Sequence edits in a minibinder against an HTH LuxR-type domain-containing protein

The target was an HTH LuxR-type domain-containing protein from Pseudomonadota: MPALDYQTAFHLAPIGLVLSRERTIEDCNEQVASIFRCPREALIGQSFLMLYPSPDEFERIGERIPPIMTAQGSYADDRIMKRATGELFWCHVTGRSLDRAEPHAVGVWTFEDLSATRRVAVELTPREREIAAQLVTGKTSKQIGRALDISSRTVDVYRSRLMRKYDTGNATELLQRLLGN

The starting design was a 75-residue minibinder: DYRFMGIPLRDLKIELIDFLEKRGKDYSKLLNDYDILNNVVDFMEEYRALYGENASLEEVFEGSADFIEDLRKEQ

Co-folded model of the target and the binder:
């Protein structure tokens, strides 16, 4: 049976924890693996870059952290991050560096998944919004095609695109997402 | 070397442009944009994924015409 020690605390912490070195994951607990939908062993050794929506966001946040960390000894924000599946989600992130004069050298970071209460907005094209509006009224692809003067086959392709954008597996799930936005 | 229904991408673009011109639509400038062309090809693949052997090249092109017009309106 494991003793109550620092390793036990790290792995039992009710939030995601990362030990960082030069913006890489030196170690993380299973909660991080769960949050990012990625096995722990696949995360260790990887750059934090993989957790961001884009390299531009990675660089932007990386430049934002040092002055705040140096001045305050800690950092915190809410930001959009990316799971290994490609899904974008809101995440609350806090951090402390071992040496505030070298904010990225060695640190401890916390991750709290906010997706249960804060959804990333889905960007729709004007046509996609028109299709979505018709779908929530209960229209079939034939009815939508008539309303928009396009073939029902084309409507079906738009529906498939909407299901992917909302990360849903069926029409009922899509409708639930459309009504909850 | 990407192919759609056995047709290389370069030839596919030419055939699609010719198909649309015969129907009175000139989308040649629009389809020279790589991002737009790729989006249209993705549409074609999605169309084929839904209808399989029941979708001829002509039917895919007809469906694509609607989609291309929607893209043009968004410009």
């Amino acid at each position: 049976m494991p003793a109550l020690d620092y390793q036990t605390a790290f792995h039992l912490a009710p939030i995601g924890l990362v030990l960082s070195r030069e913006r890489t994951i030196e170690d993380c607990n299973e909660q991080v693996a769960s949050i990012f939908r990625c096995p722990r062993e696949a995360l260790i050794g990887q750059s934090f870059l993989m957790l961001y929506p884009s390299p531009d966001e990675f660089e932007r946040i990386g430049e934002r952290i040092p002055p705040i960390m140096t001045a305050q000894g800690s950092y915190a924000d809410d930001r959009i991050m990316k799971r290994a599946t490609g899904e974008l989600f809101w995440c609350h992130v806090t951090g402390r560096s071992l040496d505030r004069a070298e904010p990225h050298a060695v640190g401890v970071w916390t991750f709290e998944d906010l997706s249960a209460t804060r959804r990333v907005a889905v960007e729709l094209t004007p046509r996609e919004r028109e299709i979505a509006a018709q779908l929530v009224t209960g229209k079939t692809s034939k009815q939508i095609g008539r309303a928009l003067d396009i073939s029902s086959r084309t409507v079906d392709v738009y529906r498939s695109r909407l299901m992917r954008k909302y990360d849903t597996g069926n029409a009922t799930e899509l409708l639930q997402r459309l009504l909850g936005n | 070397d990407y192919r759609f229904m056995g047709i290389p991408l370069r030839d596919l673009k030419i055939e699609l442009i010719d198909f649309l011109e015969k129907r009175g639509k000139d989308y040649s400038k629009l389809l020279n944009d790589y991002d737009i062309l790729n989006n249209v090809v993705d549409f074609m693949e999605e169309y084929r994924a839904l209808y399989g052997e029941n979708a001829s090249l002509e039917e895919v092109f007809e469906g694509s015409a609607d989609f291309i017009e929607d893209l043009r309106k968004e410009q």

All structures and binding effects described here were predicted by computation, and none was measured.

The first mutant combined Y47R and L50S in binder helix 3, where Tyr47 had rested against target Arg153 and Val157, and Leu50 against Asp156 and Val157. After these edits, the binder showed a predicted loss in affinity relative to its parent, the starting design. It could not be placed reliably on the target. Loss of the hydrophobic cover over Val157 was a plausible cause, though neither edit was tested alone.

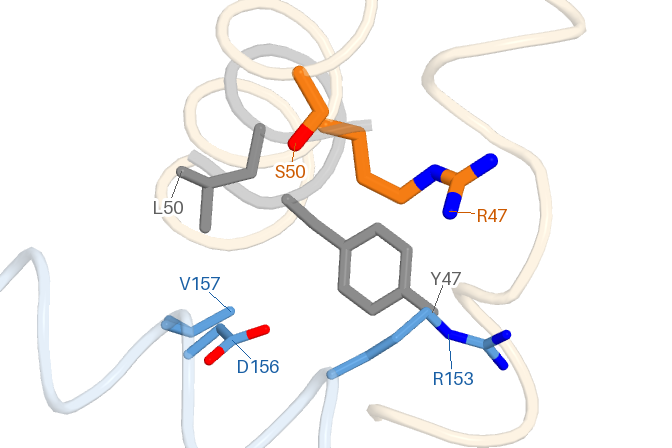
Y47R and L50S beside target Arg153, Asp156 and Val157, with old side chains gray, new ones orange and target residues blue. Throughout, dashed lines are the polar contacts of just the one model drawn; the description keeps to bonds found in a majority of the models.

D70I, in helix 4, replaced an aspartate that formed a salt bridge with target Arg127 and a hydrogen bond with Tyr158. When it was introduced into the parent, predicted binding weakened. No dependable structure of the complex emerged, but isoleucine could have supplied neither polar interaction.

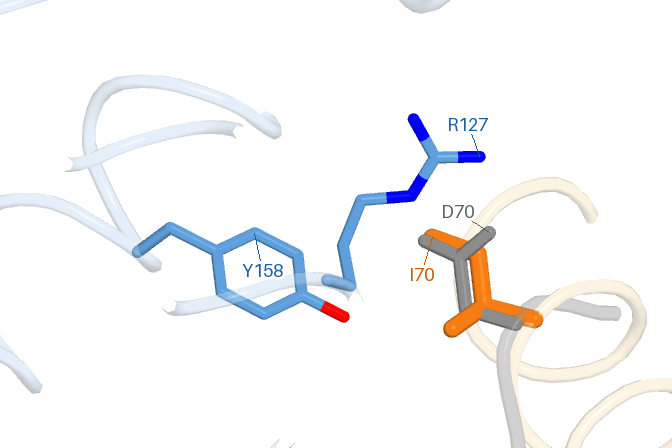
D70I with target Arg127 and Tyr158.

D66E and E74S altered helix 4, where Asp66 had lain against target Ile150 and Glu74 against Pro126. With this pair, modelled binding got much better, and the mutant became the parent. Glu66 kept the Ile150 contact and added a salt bridge to target Arg127, while Ser74 only grazed Thr125 and Pro126. Elsewhere, binder Phe43 shifted from target Thr154 to Tyr158, and binder Tyr51 and Glu59 settled against Asp156 and Arg153, respectively. The longer reach of glutamate probably helped, although the two edits were not separated.

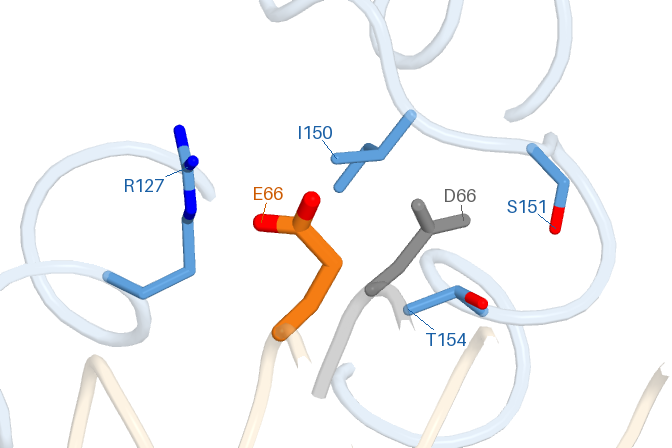
D66E with target Arg127, Ile150, Ser151 and Thr154.

E59Q and K73S removed two charges from helix 4. Glu59 had lain along target Arg153 in a salt bridge, whereas Lys73 had only brushed Pro126. The mutant's predicted engagement with the target faded sharply. Gln59 scarcely reached Arg153, Ser73 made no lasting contact, and binder Glu66 lost its bridge to Arg127. Neutralizing position 59 seemed the likelier cause, given how little Lys73 had touched.

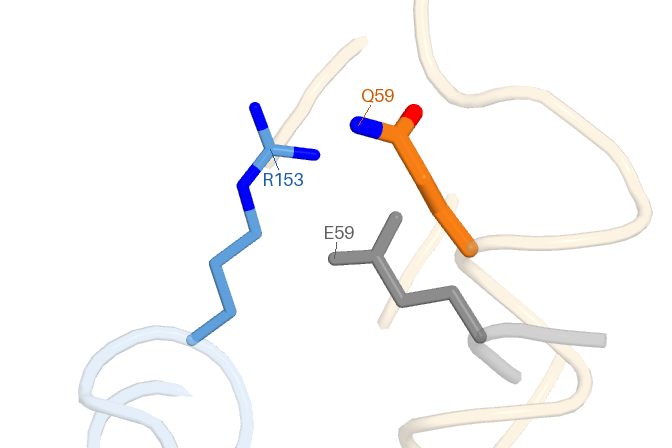
E59Q with target Arg153.

Y51F removed the hydroxyl from a helix 3 tyrosine that contacted target Arg153 and Asp156 and hydrogen-bonded to the latter. The edit decreased the binder's computed affinity. Phe51 still lay against both residues, but the hydrogen bond was gone, as was the bridge from binder Glu66 to Arg127. The ring alone apparently could not replace a donor directed at the target's carboxylate.

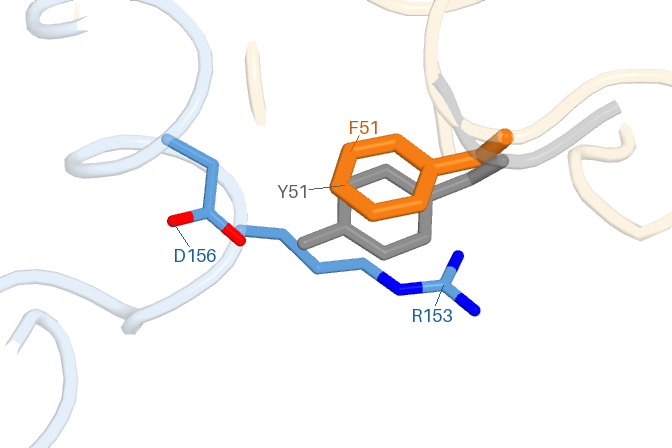
Y51F with target Arg153 and Asp156.

E59L put a hydrophobic residue in place of the glutamate paired with target Arg153. In the modelled complex, this mutant bound far less favorably than the parent. Leu59 made only glancing contact with the arginine, and the links from binder Glu66 to Arg127 and from binder Asp70 to Thr125 disappeared. The Gln59 mutant had shown the same changes, suggesting that a negative charge here helped to position the rest of helix 4.

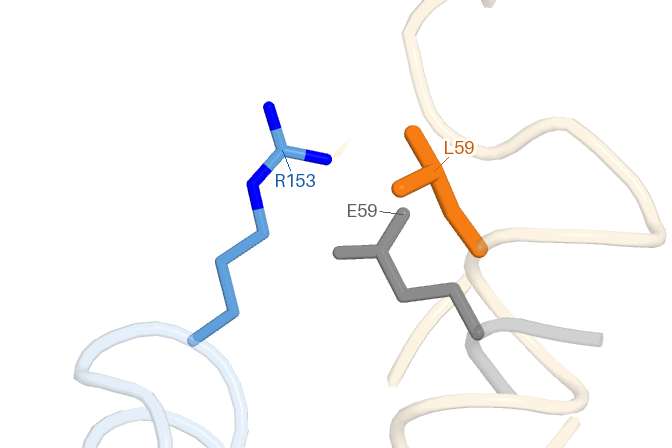
E59L with target Arg153.

L50R and L71I changed a helix 3 leucine that covered target Asp156 and Val157 and a helix 4 leucine that skimmed Thr125. After these edits, predicted affinity fell below that of the parent. Arg50 retained Asp156 without forming a salt bridge and lost Val157, while Ile71 remained marginal. Binder Lys73 gained a bridge to target Asp56 but also approached the like-charged Arg60. As with Ser50, poorer hydrophobic contact at Val157 may have been responsible, though both mutants carried a second edit.

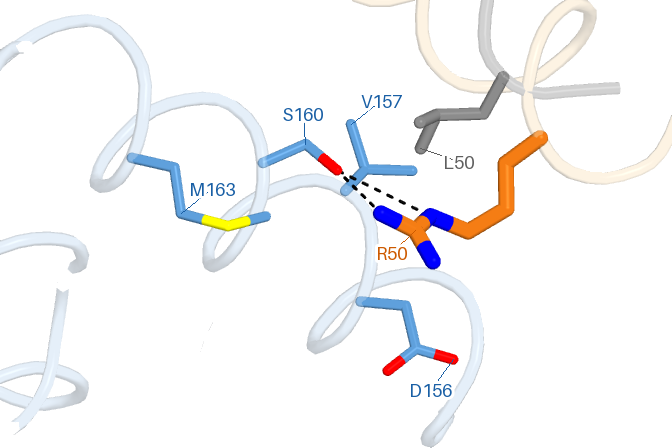
L50R with target Asp156, Val157, Ser160 and Met163.

N39H and F67K both bordered target Arg161. Asn39, in helix 3, had hydrogen-bonded to it, and Phe67, in helix 4, had leaned on it and on Tyr158. When the pair was introduced, predicted binding was greatly weakened, and the binder's placement became uncertain. A lysine beside the arginine could have been repelled, and histidine might not have reproduced the asparagine's hydrogen bond.

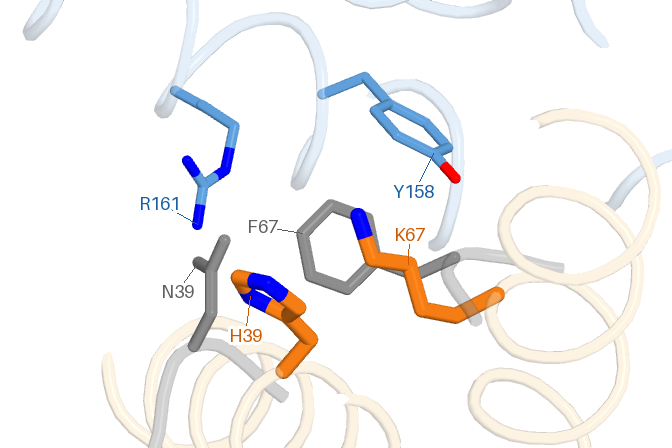
F67K and N39H with target Tyr158 and Arg161.

E66N shortened and neutralized the side chain that bridged to target Arg127 and touched Ile150. Here, modelled binding got worse. Asn66 preserved the Ile150 contact but not the salt bridge, and no other contacts changed. This supported the inference that the charge pair had contributed to the earlier gain.

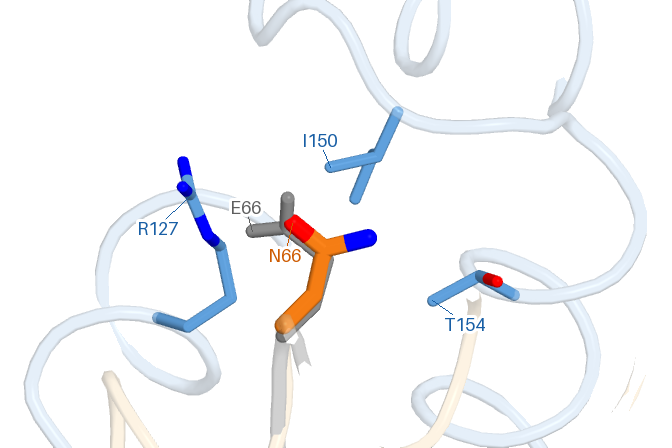
E66N with target Arg127, Ile150 and Thr154.

D70A truncated an aspartate that, in this parent, hydrogen-bonded to target Thr125, Tyr158 and the backbone of Arg127. The mutant's expected engagement with the target dropped steeply, and no trustworthy binding geometry was obtained. Together with D70I, the result suggested that this cluster of donors needed an acceptor, which neither a small nor a large nonpolar side chain could provide.

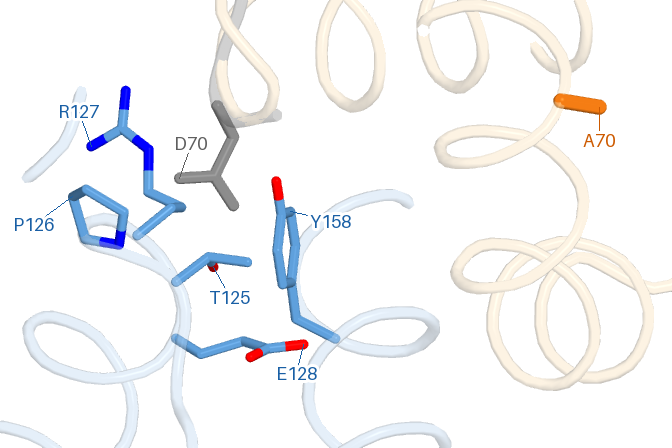
D70A, overlaid on the parent's pose, with target Thr125, Pro126, Arg127, Glu128 and Tyr158.

F67L exchanged the ring lying against target Tyr158 and Arg161 for a smaller aliphatic group. This edit increased the binder's predicted affinity and was carried forward in the new parent. Leu67 touched both residues only lightly, while binder Asn39 regained a backbone hydrogen bond to Arg161 seen in the starting design. Binder Glu59 and Asp70 lost some packing. Leucine may have left Arg161 more room, but the contacts did not fully explain the gain.

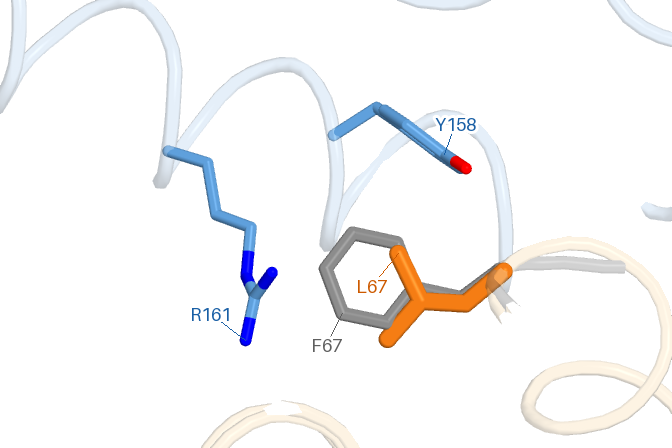
F67L with target Tyr158 and Arg161.

L71N made a polar residue of the leucine at the edge of target Thr125. In the computed complex, the mutant bound less favorably than the parent. Asn71 was equally peripheral, so the contacts offered no explanation. Asparagine's low helix propensity may have unsettled helix 4.

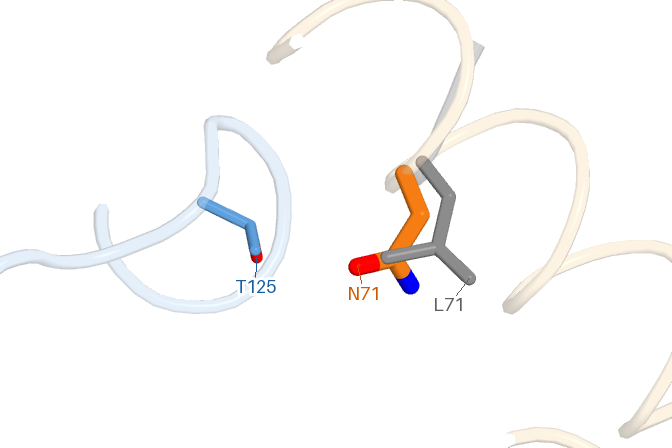
L71N with target Thr125.

N54D and A55L lay in the loop between helices 3 and 4, where the backbone of Asn54 hydrogen-bonded to target Arg153 and Ala55 just reached the same residue. After these edits, the binder showed a large predicted loss in affinity. Both contacts persisted, leaving the cause unclear; a change in the loop's conformational preferences was one possibility.

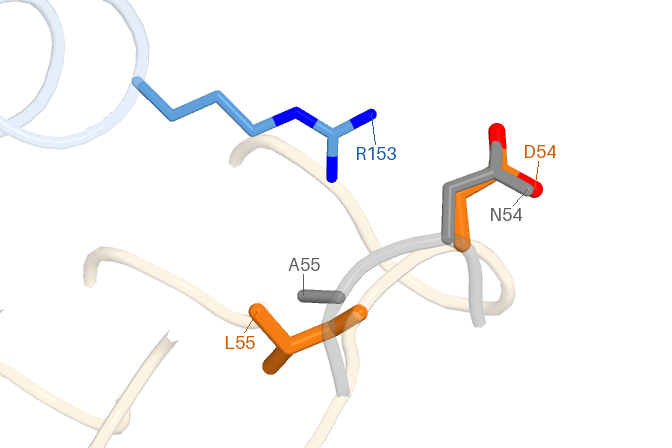
N54D and A55L with target Arg153.

N54Y and L67Y placed tyrosines at the loop position bonded to target Arg153 and at the helix 4 position that brushed Tyr158 and Arg161. When they were introduced into the parent, modelled binding was severely weakened. Tyr54 kept the backbone bond. Tyr67 pressed against Tyr158 and Arg161 and hydrogen-bonded to the arginine, but binder Asn39 lost its own bonds to that residue and binder Phe43 left Tyr158. The ring may have displaced more useful interactions, although the loop edit could also have contributed.

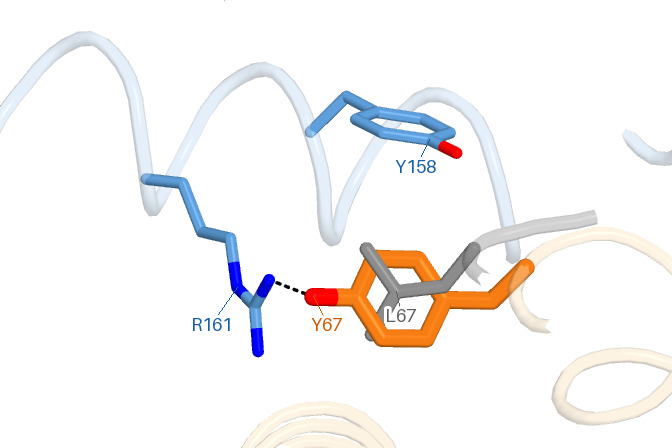
L67Y with target Tyr158 and Arg161.

L71E and K73H changed helix 4 residues in faint contact with target Thr125 and Pro126, respectively. With these edits, predicted binding got worse. Glu71 had no persistent partner on the target, and His73 stayed at the margin of Pro126. These small differences explained little, though the result fitted a preference for leucine at position 71.

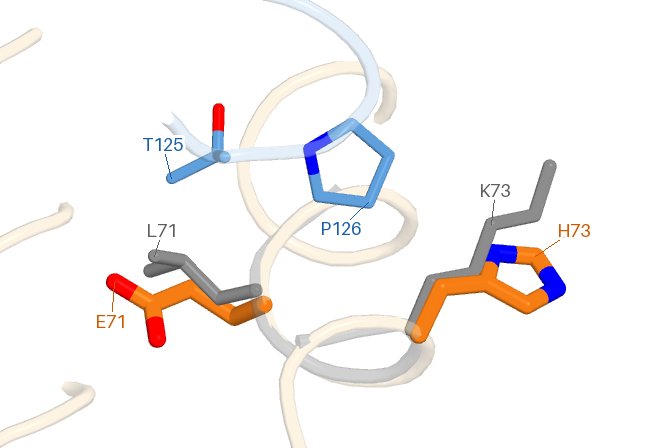
K73H and L71E with target Thr125 and Pro126.

The best design carried D66E, F67L and E74S. Its interface was modelled with confidence, and it was predicted to bind far better than the starting design. Its sequence was: DYRFMGIPLRDLKIELIDFLEKRGKDYSKLLNDYDILNNVVDFMEEYRALYGENASLEEVFEGSAELIEDLRKSQ

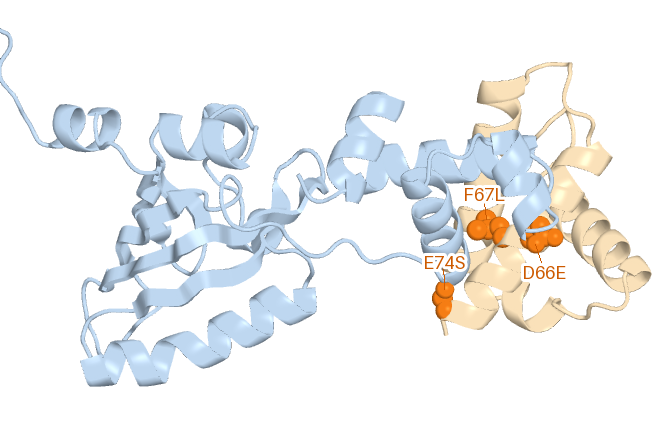
The whole final complex, with the target pale blue, the binder pale orange and side chains that differ from the start as orange spheres.

Overall, the predictions favored a binder that met this arginine-rich surface with well-placed carboxylates: Glu59 for target Arg153, Glu66 for Arg127, and Asp70 for Thr125, Tyr158 and the Arg127 backbone. Binder Glu46, never edited, bridged to target Arg161 and Arg164. Alongside these charges, binder Phe43, Tyr47 and Leu50 formed a hydrophobic patch around target Val157, while binder Tyr51 and Asn39 supplied hydrogen bonds to Asp156 and Arg161, respectively. Leucine was preferred at binder position 67 and, for less evident reasons, at 71.

The predictions disfavored neutralizing binder positions 59, 66 or 70 and removing the Tyr51 hydroxyl. On the weaker evidence of paired edits, they also disfavored polar replacements around target Val157, lysine or tyrosine at binder position 67, and changes to the binder's loop at Asn54 and Ala55.